# Reading substitutions in a minibinder against an integrase

The target was an integrase from Betaproteobacteria.

Target sequence: MATRKRTRRKPTWERAYRGHVLWLGKARLGRVTLADRGRYTWEAAGRTGAVDDLAKAKQAVEIAVATADKQLDLSR

Starting minibinder sequence: SDALIDAAERRLRRLLAAGGGDERSRERALTAVLYALAEVMLEAKVARLNSLAQRRLDGVRDPREYVRRFRRTLEEVVAQ

Predicted starting complex, target first:
């Protein structure tokens, strides 16, 4: 009898209009938007911010999502 | 120009949401339409610039006057 393995899907970044969205399947986890030249805003897990680098904005989204997941695990 | 695309984005989000489907599919559709719209608007500005430049720079022999006219024409097309 074959053992079924539950595989967690990994979040995926997709390009959007003047930005990027982080998806877990069909669920939107966060978003980065080019606001002005050299300025990116980000939103995830009820938090927002702005940075001057796309990679930093994506990282901020990923950190916010990961932090929210840990808080849910610890919350009782 | 940016205002037109922003208004189109808001309207298209409403229309796509009314049409159903999942949010990820709607975002992909919106993205494709908005980039296509932005490309059409850029092409129209380039076509207008070329047309105006042809008329306004034709026969201009003074380099300073040429640059002055080109800059003014470019500013007019960008400002719409």

All structures and outcomes described here came from computed predictions, not from measurements.

## Round 1: E27K

The substitution E27K, in the binder's second helix, was predicted to weaken binding severely. The glutamate had rested against target A16, V21 and W23 and formed a salt bridge with target R31. With lysine, the binder could no longer be placed reliably, plausibly because a positive charge now faced that arginine. The starting design remained the baseline.

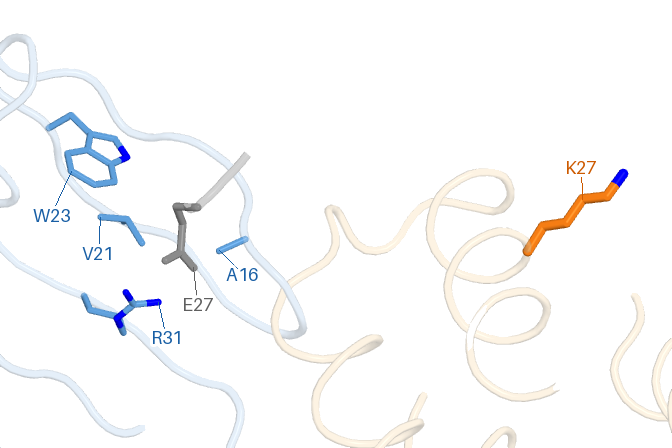
E27K laid onto the earlier pose, with the old side chain in gray, the new one in orange, and target A16, V21, W23 and R31 in blue. Throughout, dashed lines are the polar contacts of just the one model drawn; the discussion ignores those that don't recur across predictions.

## Round 2: T31N

With T31N, one turn further along helix 2, the modelled interface improved, and this design became the baseline. Like threonine, asparagine touched target A16 and hydrogen-bonded to the backbone of target Y17. The benefit may have arisen elsewhere: among other shifts, binder E27 gained a salt bridge to target R28, binder V46 reached target Y17, and binder R13 no longer sat near the like charge of target R31.

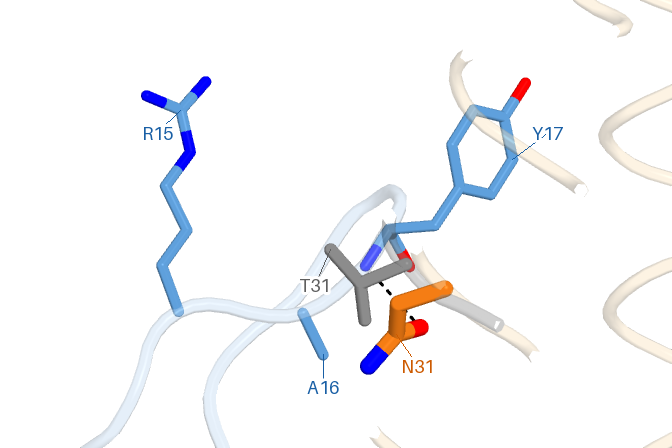
T31N beside target R15, A16 and Y17.

## Round 3: D22W

D22W, in the binder loop before helix 2, ranked worse and was dropped. Aspartate and tryptophan both lay against target K26, so the large ring found no new partner. A small acidic residue may simply have been a better neighbour for that lysine.

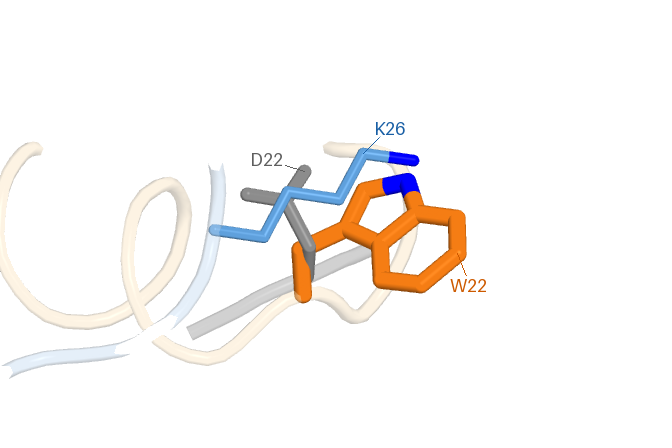
D22W next to target K26.

## Round 4: Y35F

Y35F left the ranking essentially unchanged and was not adopted. In binder helix 2, the tyrosine had touched target Y17 and hydrogen-bonded to the backbone of target A16. Phenylalanine, lacking the hydroxyl, gave up that bond but packed against target R15, A16 and Y17, which perhaps compensated.

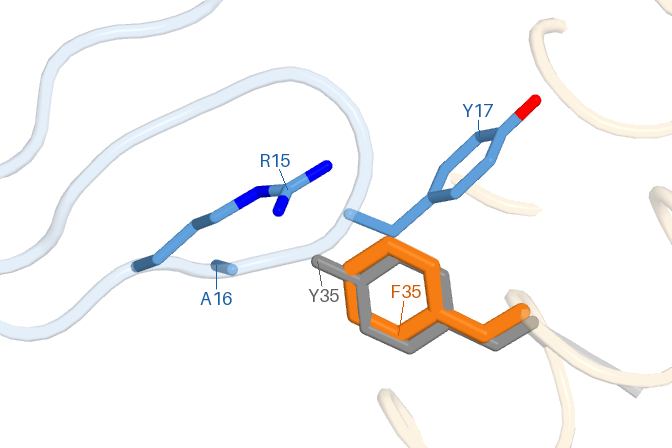
Y35F with target R15, A16 and Y17.

## Round 5: E23Y

The E23Y variant was expected to be a weaker binder, so the baseline stood. At the start of helix 2, the glutamate had leaned on target W23 and R28, pairing with the arginine's charge. Tyrosine only grazed target W23 and K26, suggesting that its ring could not replace the lost packing and salt bridge.

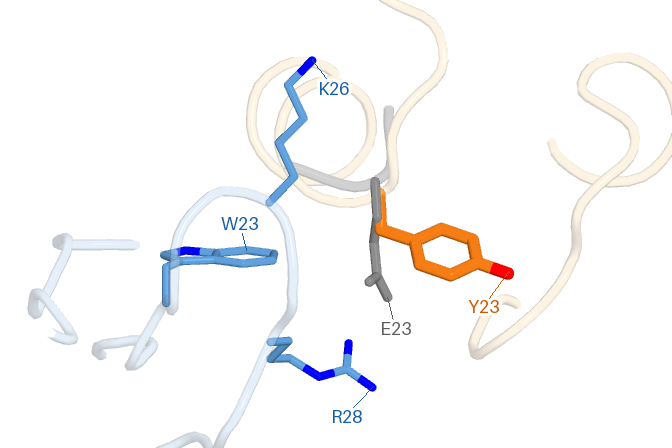
E23Y near target W23, K26 and R28.

## Round 6: Q54I

Q54I, in binder helix 3, was predicted to strengthen binding and joined T31N in the baseline. Both side chains contacted target R31, so no new partner explained the gain. One possibility is that isoleucine better suited the hydrocarbon stretch of the arginine, which offers a nonpolar surface below its charged tip.

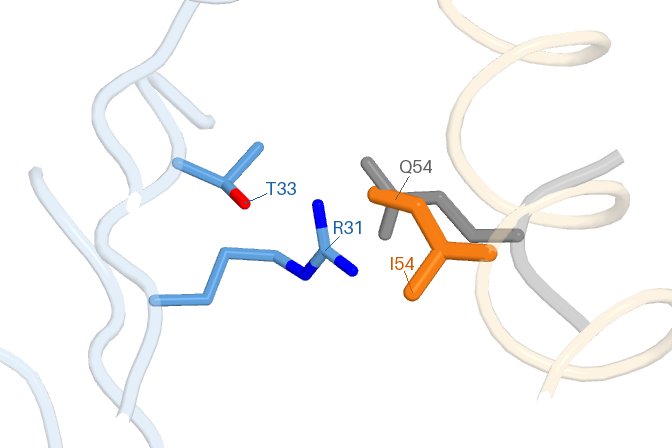
Q54I with target R31 and T33.

## Round 7: R72D

The calculation strongly disfavored R72D, and it was discarded. Neither residue at this helix 4 position made lasting contact with the target. Elsewhere, binder V46 and A47 lost their packing against target Y17 and R18, binder E27 lost its salt bridge to target R28, and binder R13 again approached target R31. The charge reversal presumably acted indirectly, by a route the contacts did not reveal.

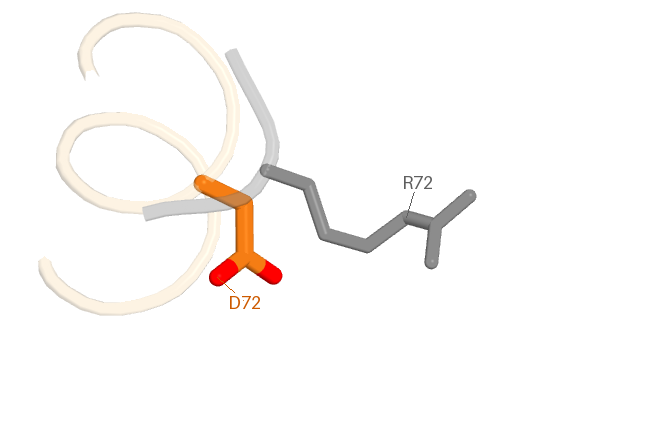
R72D, with the old binder laid onto the new pose and no target residue close enough to draw.

## Round 8: R24K

R24K, in helix 2, ranked far worse and was rejected. The binder's arginine had formed a salt bridge with target E14, lain against target W23 and K26, and hydrogen-bonded to the backbone of target G25. Lysine kept the charge, yet no dependable binding arrangement emerged. The site probably needed the reach and hydrogen-bonding geometry of arginine's flat guanidinium group.

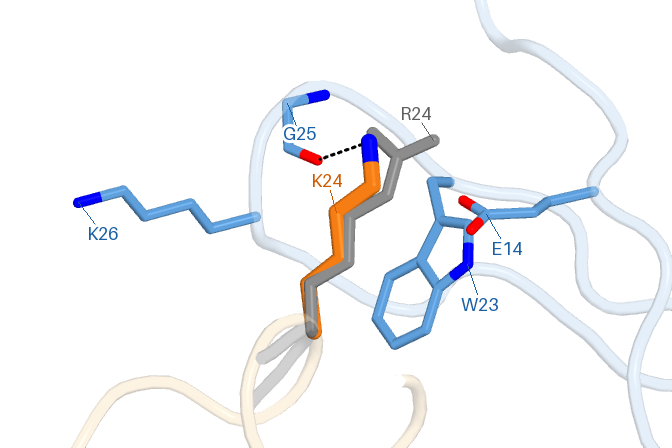
R24K among target E14, W23, G25 and K26.

## Round 9: E27F

With E27F the modelled interface deteriorated, and glutamate was retained. Phenylalanine kept the contact with target W23 and added target A16 and V21, but gave up the salt bridges to target R28 and R31. Binder E23 also stopped packing against target R28. The bulky ring may have fitted poorly beside these arginines despite its added nonpolar contact.

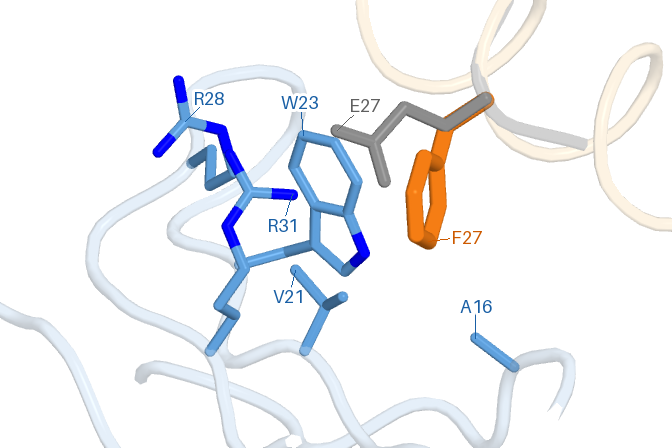
E27F with target A16, V21, W23, R28 and R31.

## Round 10: V46E

V46E, in binder helix 3, was predicted to weaken binding greatly and was set aside. Valine had sat against target Y17, whereas glutamate found no stable partner. Along the same helix, A47 lost target R18, N50 lost its hydrogen bond to the target Y17 backbone, and I54 lost target R31. A charge at this nonpolar contact seems to have loosened much of the helix from the target.

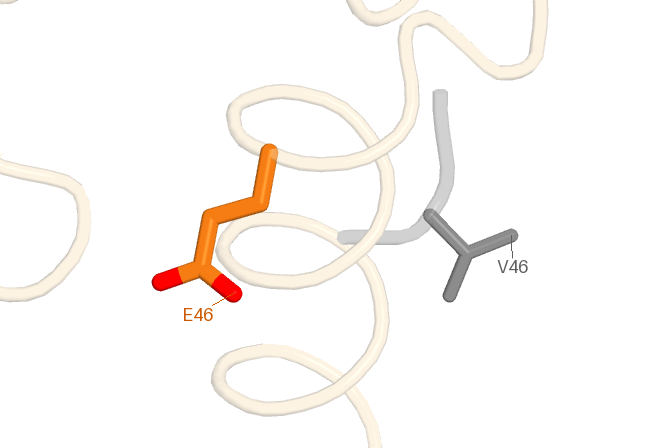
V46E, with the old binder overlaid on the new pose and no target residue near enough to show.

## Round 11: R28P

Introducing R28P into the binder gave a far worse ranking, leaving the baseline in place. The arginine's salt bridge to target E14 was removed, and the prediction no longer settled on a credible complex. Proline also lacks the backbone NH that a helix needs, so it may have distorted helix 2. This round could not separate the two effects.

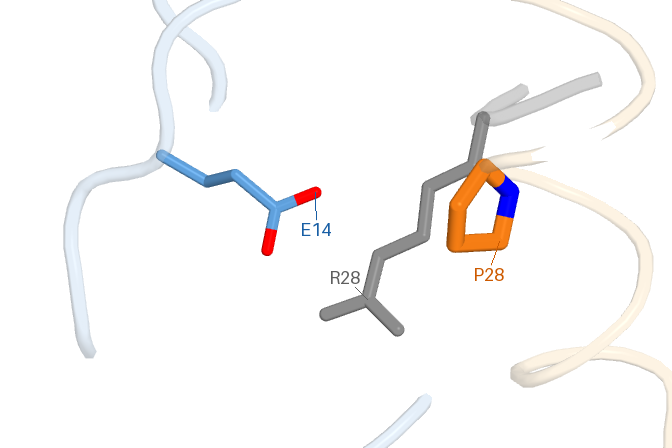
Binder R28P laid onto the earlier pose, beside target E14.

## Round 12: E27A

E27A ranked about level with the baseline and was not carried forward. Alanine still touched target W23 but could form no salt bridge to target R28 or R31. Those pairings apparently brought little net benefit, perhaps because a charged group pays a price for shedding water. This made bulk a likelier explanation than lost charge for the phenylalanine result.

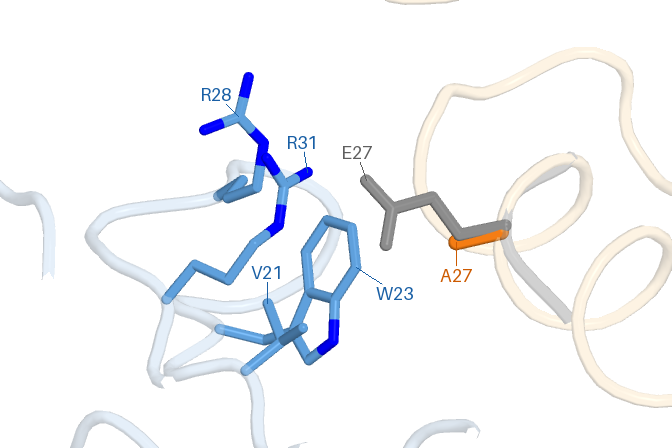
E27A near target V21, W23, R28 and R31.

## Round 13: N31W

The N31W design was expected to be a much weaker binder and was not kept. Tryptophan still met target A16 but lost the hydrogen bond to the target Y17 backbone. The binder shifted, separating its R24 from target K26 and breaking the bond from its Y35 to the target A16 backbone. There was probably too little room here for so large a ring.

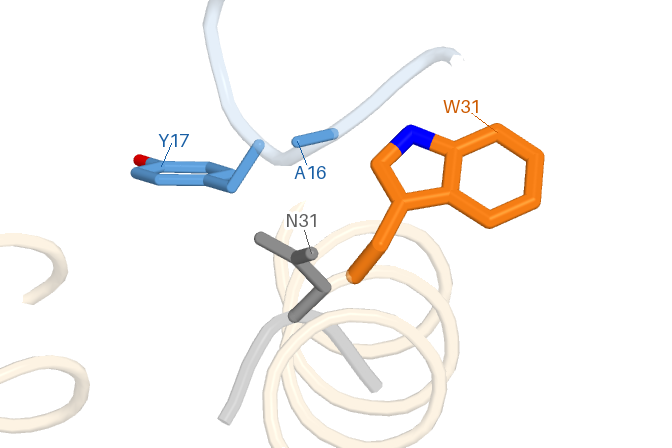
N31W beside target A16 and Y17.

## Round 14: N31T

The reversion N31T made no appreciable difference to the ranking, and asparagine stayed. Threonine kept the contact with target A16, though this time without the hydrogen bond to target Y17. Asparagine's advantage in round 2 may therefore have depended on the surrounding sequence, which now included I54.

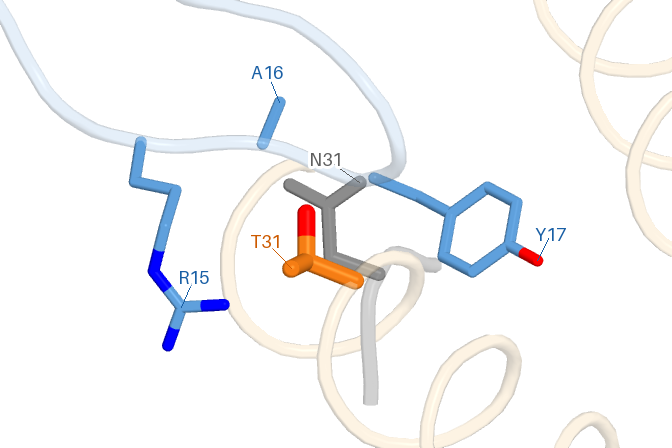
N31T with target R15, A16 and Y17.

## Round 15: E27Q

E27Q was favored by the calculation and entered the baseline. Glutamine remained against target W23 and replaced the salt bridges to target R28 and R31 with a hydrogen bond to the latter. Together, the variants at binder position 27 suggested that negative charge was dispensable, while positive charge or an aromatic ring was costly. A neutral amide may have engaged the arginine at a lower cost of desolvation.

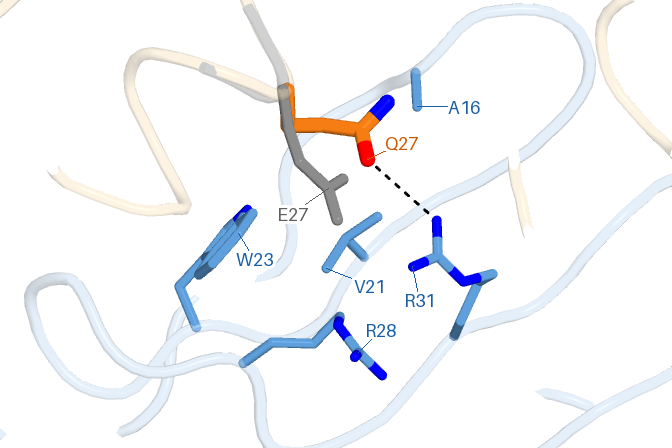
E27Q among target A16, V21, W23, R28 and R31.

## Round 16: L42P

Predicted binding held about steady with L42P, which was not adopted. Neither leucine nor proline consistently touched the target from this binder loop. Loops often accommodate proline more readily than helices do, which may explain the contrast with R28P.

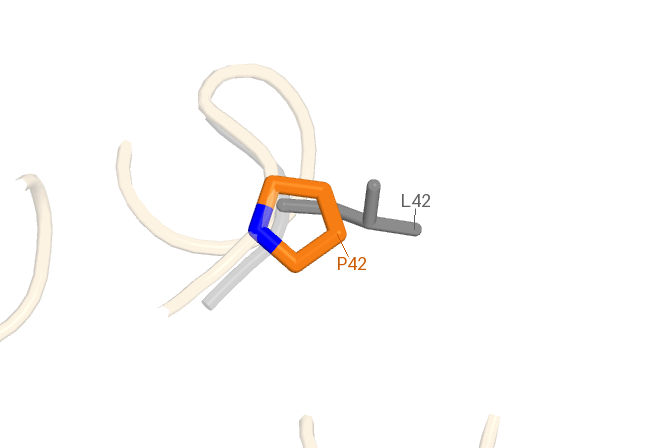
L42P, with no target residue close enough to draw.

## Round 17: A53L

A53L, in binder helix 3, was neither favored nor disfavored, so alanine remained. Although adjacent to binder I54, this position made no persistent target contact with either side chain. Consecutive helical residues point about 100 degrees apart, so the added bulk probably faced away from the interface.

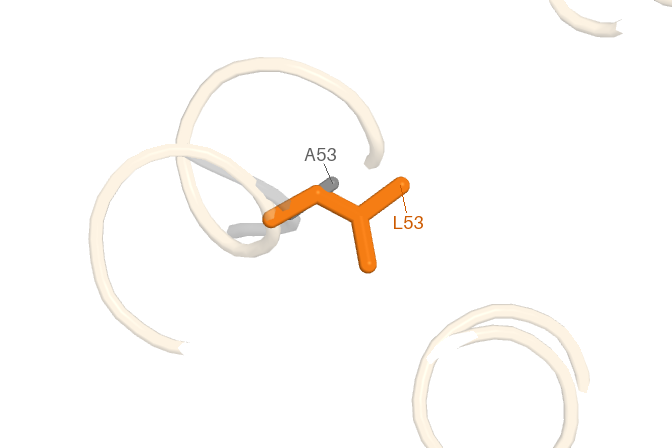
A53L, with no target residue near enough to show.

## What the predictions favored for this target

The best design carried T31N+Q54I+E27Q. It ranked far better than the starting design, and its interface was predicted with confidence.

Final sequence: SDALIDAAERRLRRLLAAGGGDERSRQRALNAVLYALAEVMLEAKVARLNSLAIRRLDGVRDPREYVRRFRRTLEEVVAQ

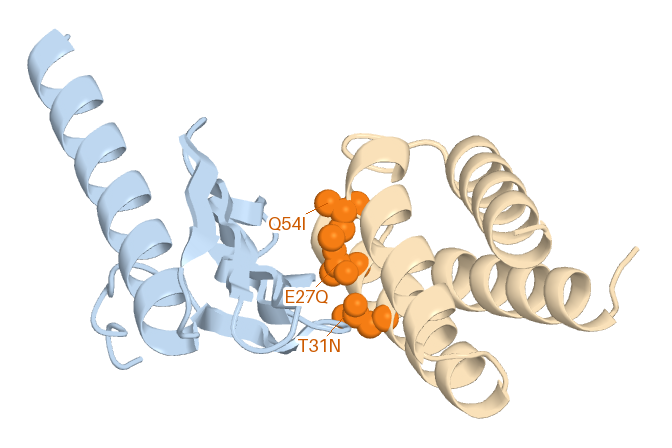
The final complex, with the target in pale blue, the binder in pale orange, and the side chains changed by T31N+Q54I+E27Q as orange spheres.

Binder helix 2 carried much of the modelled interface. The predictions favored arginine at position 24, facing target E14, W23, G25 and K26, with binder R28 also pairing with target E14. The acidic binder residues D22 and E23 suited target K26 and R28 better than the aromatics tried. Glutamine ranked best at binder position 27, position 31 preferred a compact polar residue such as asparagine or threonine, and position 35 accepted tyrosine or phenylalanine.

On helix 3, the predictions favored nonpolar side chains: binder V46 against target Y17 and binder I54 against target R31. Binder L34, Y35 and N50 also gathered around target Y17, while binder E43 and D58 formed salt bridges with target R18 and R28, respectively. Of these supporting positions, only Y35 was varied.

The changes to avoid, according to the calculation, were lysine at binder position 24 or 27, large aromatics at 22, 23, 27 or 31, proline at 28, glutamate at 46, and charge reversal at 72, even though that residue lay outside the interface.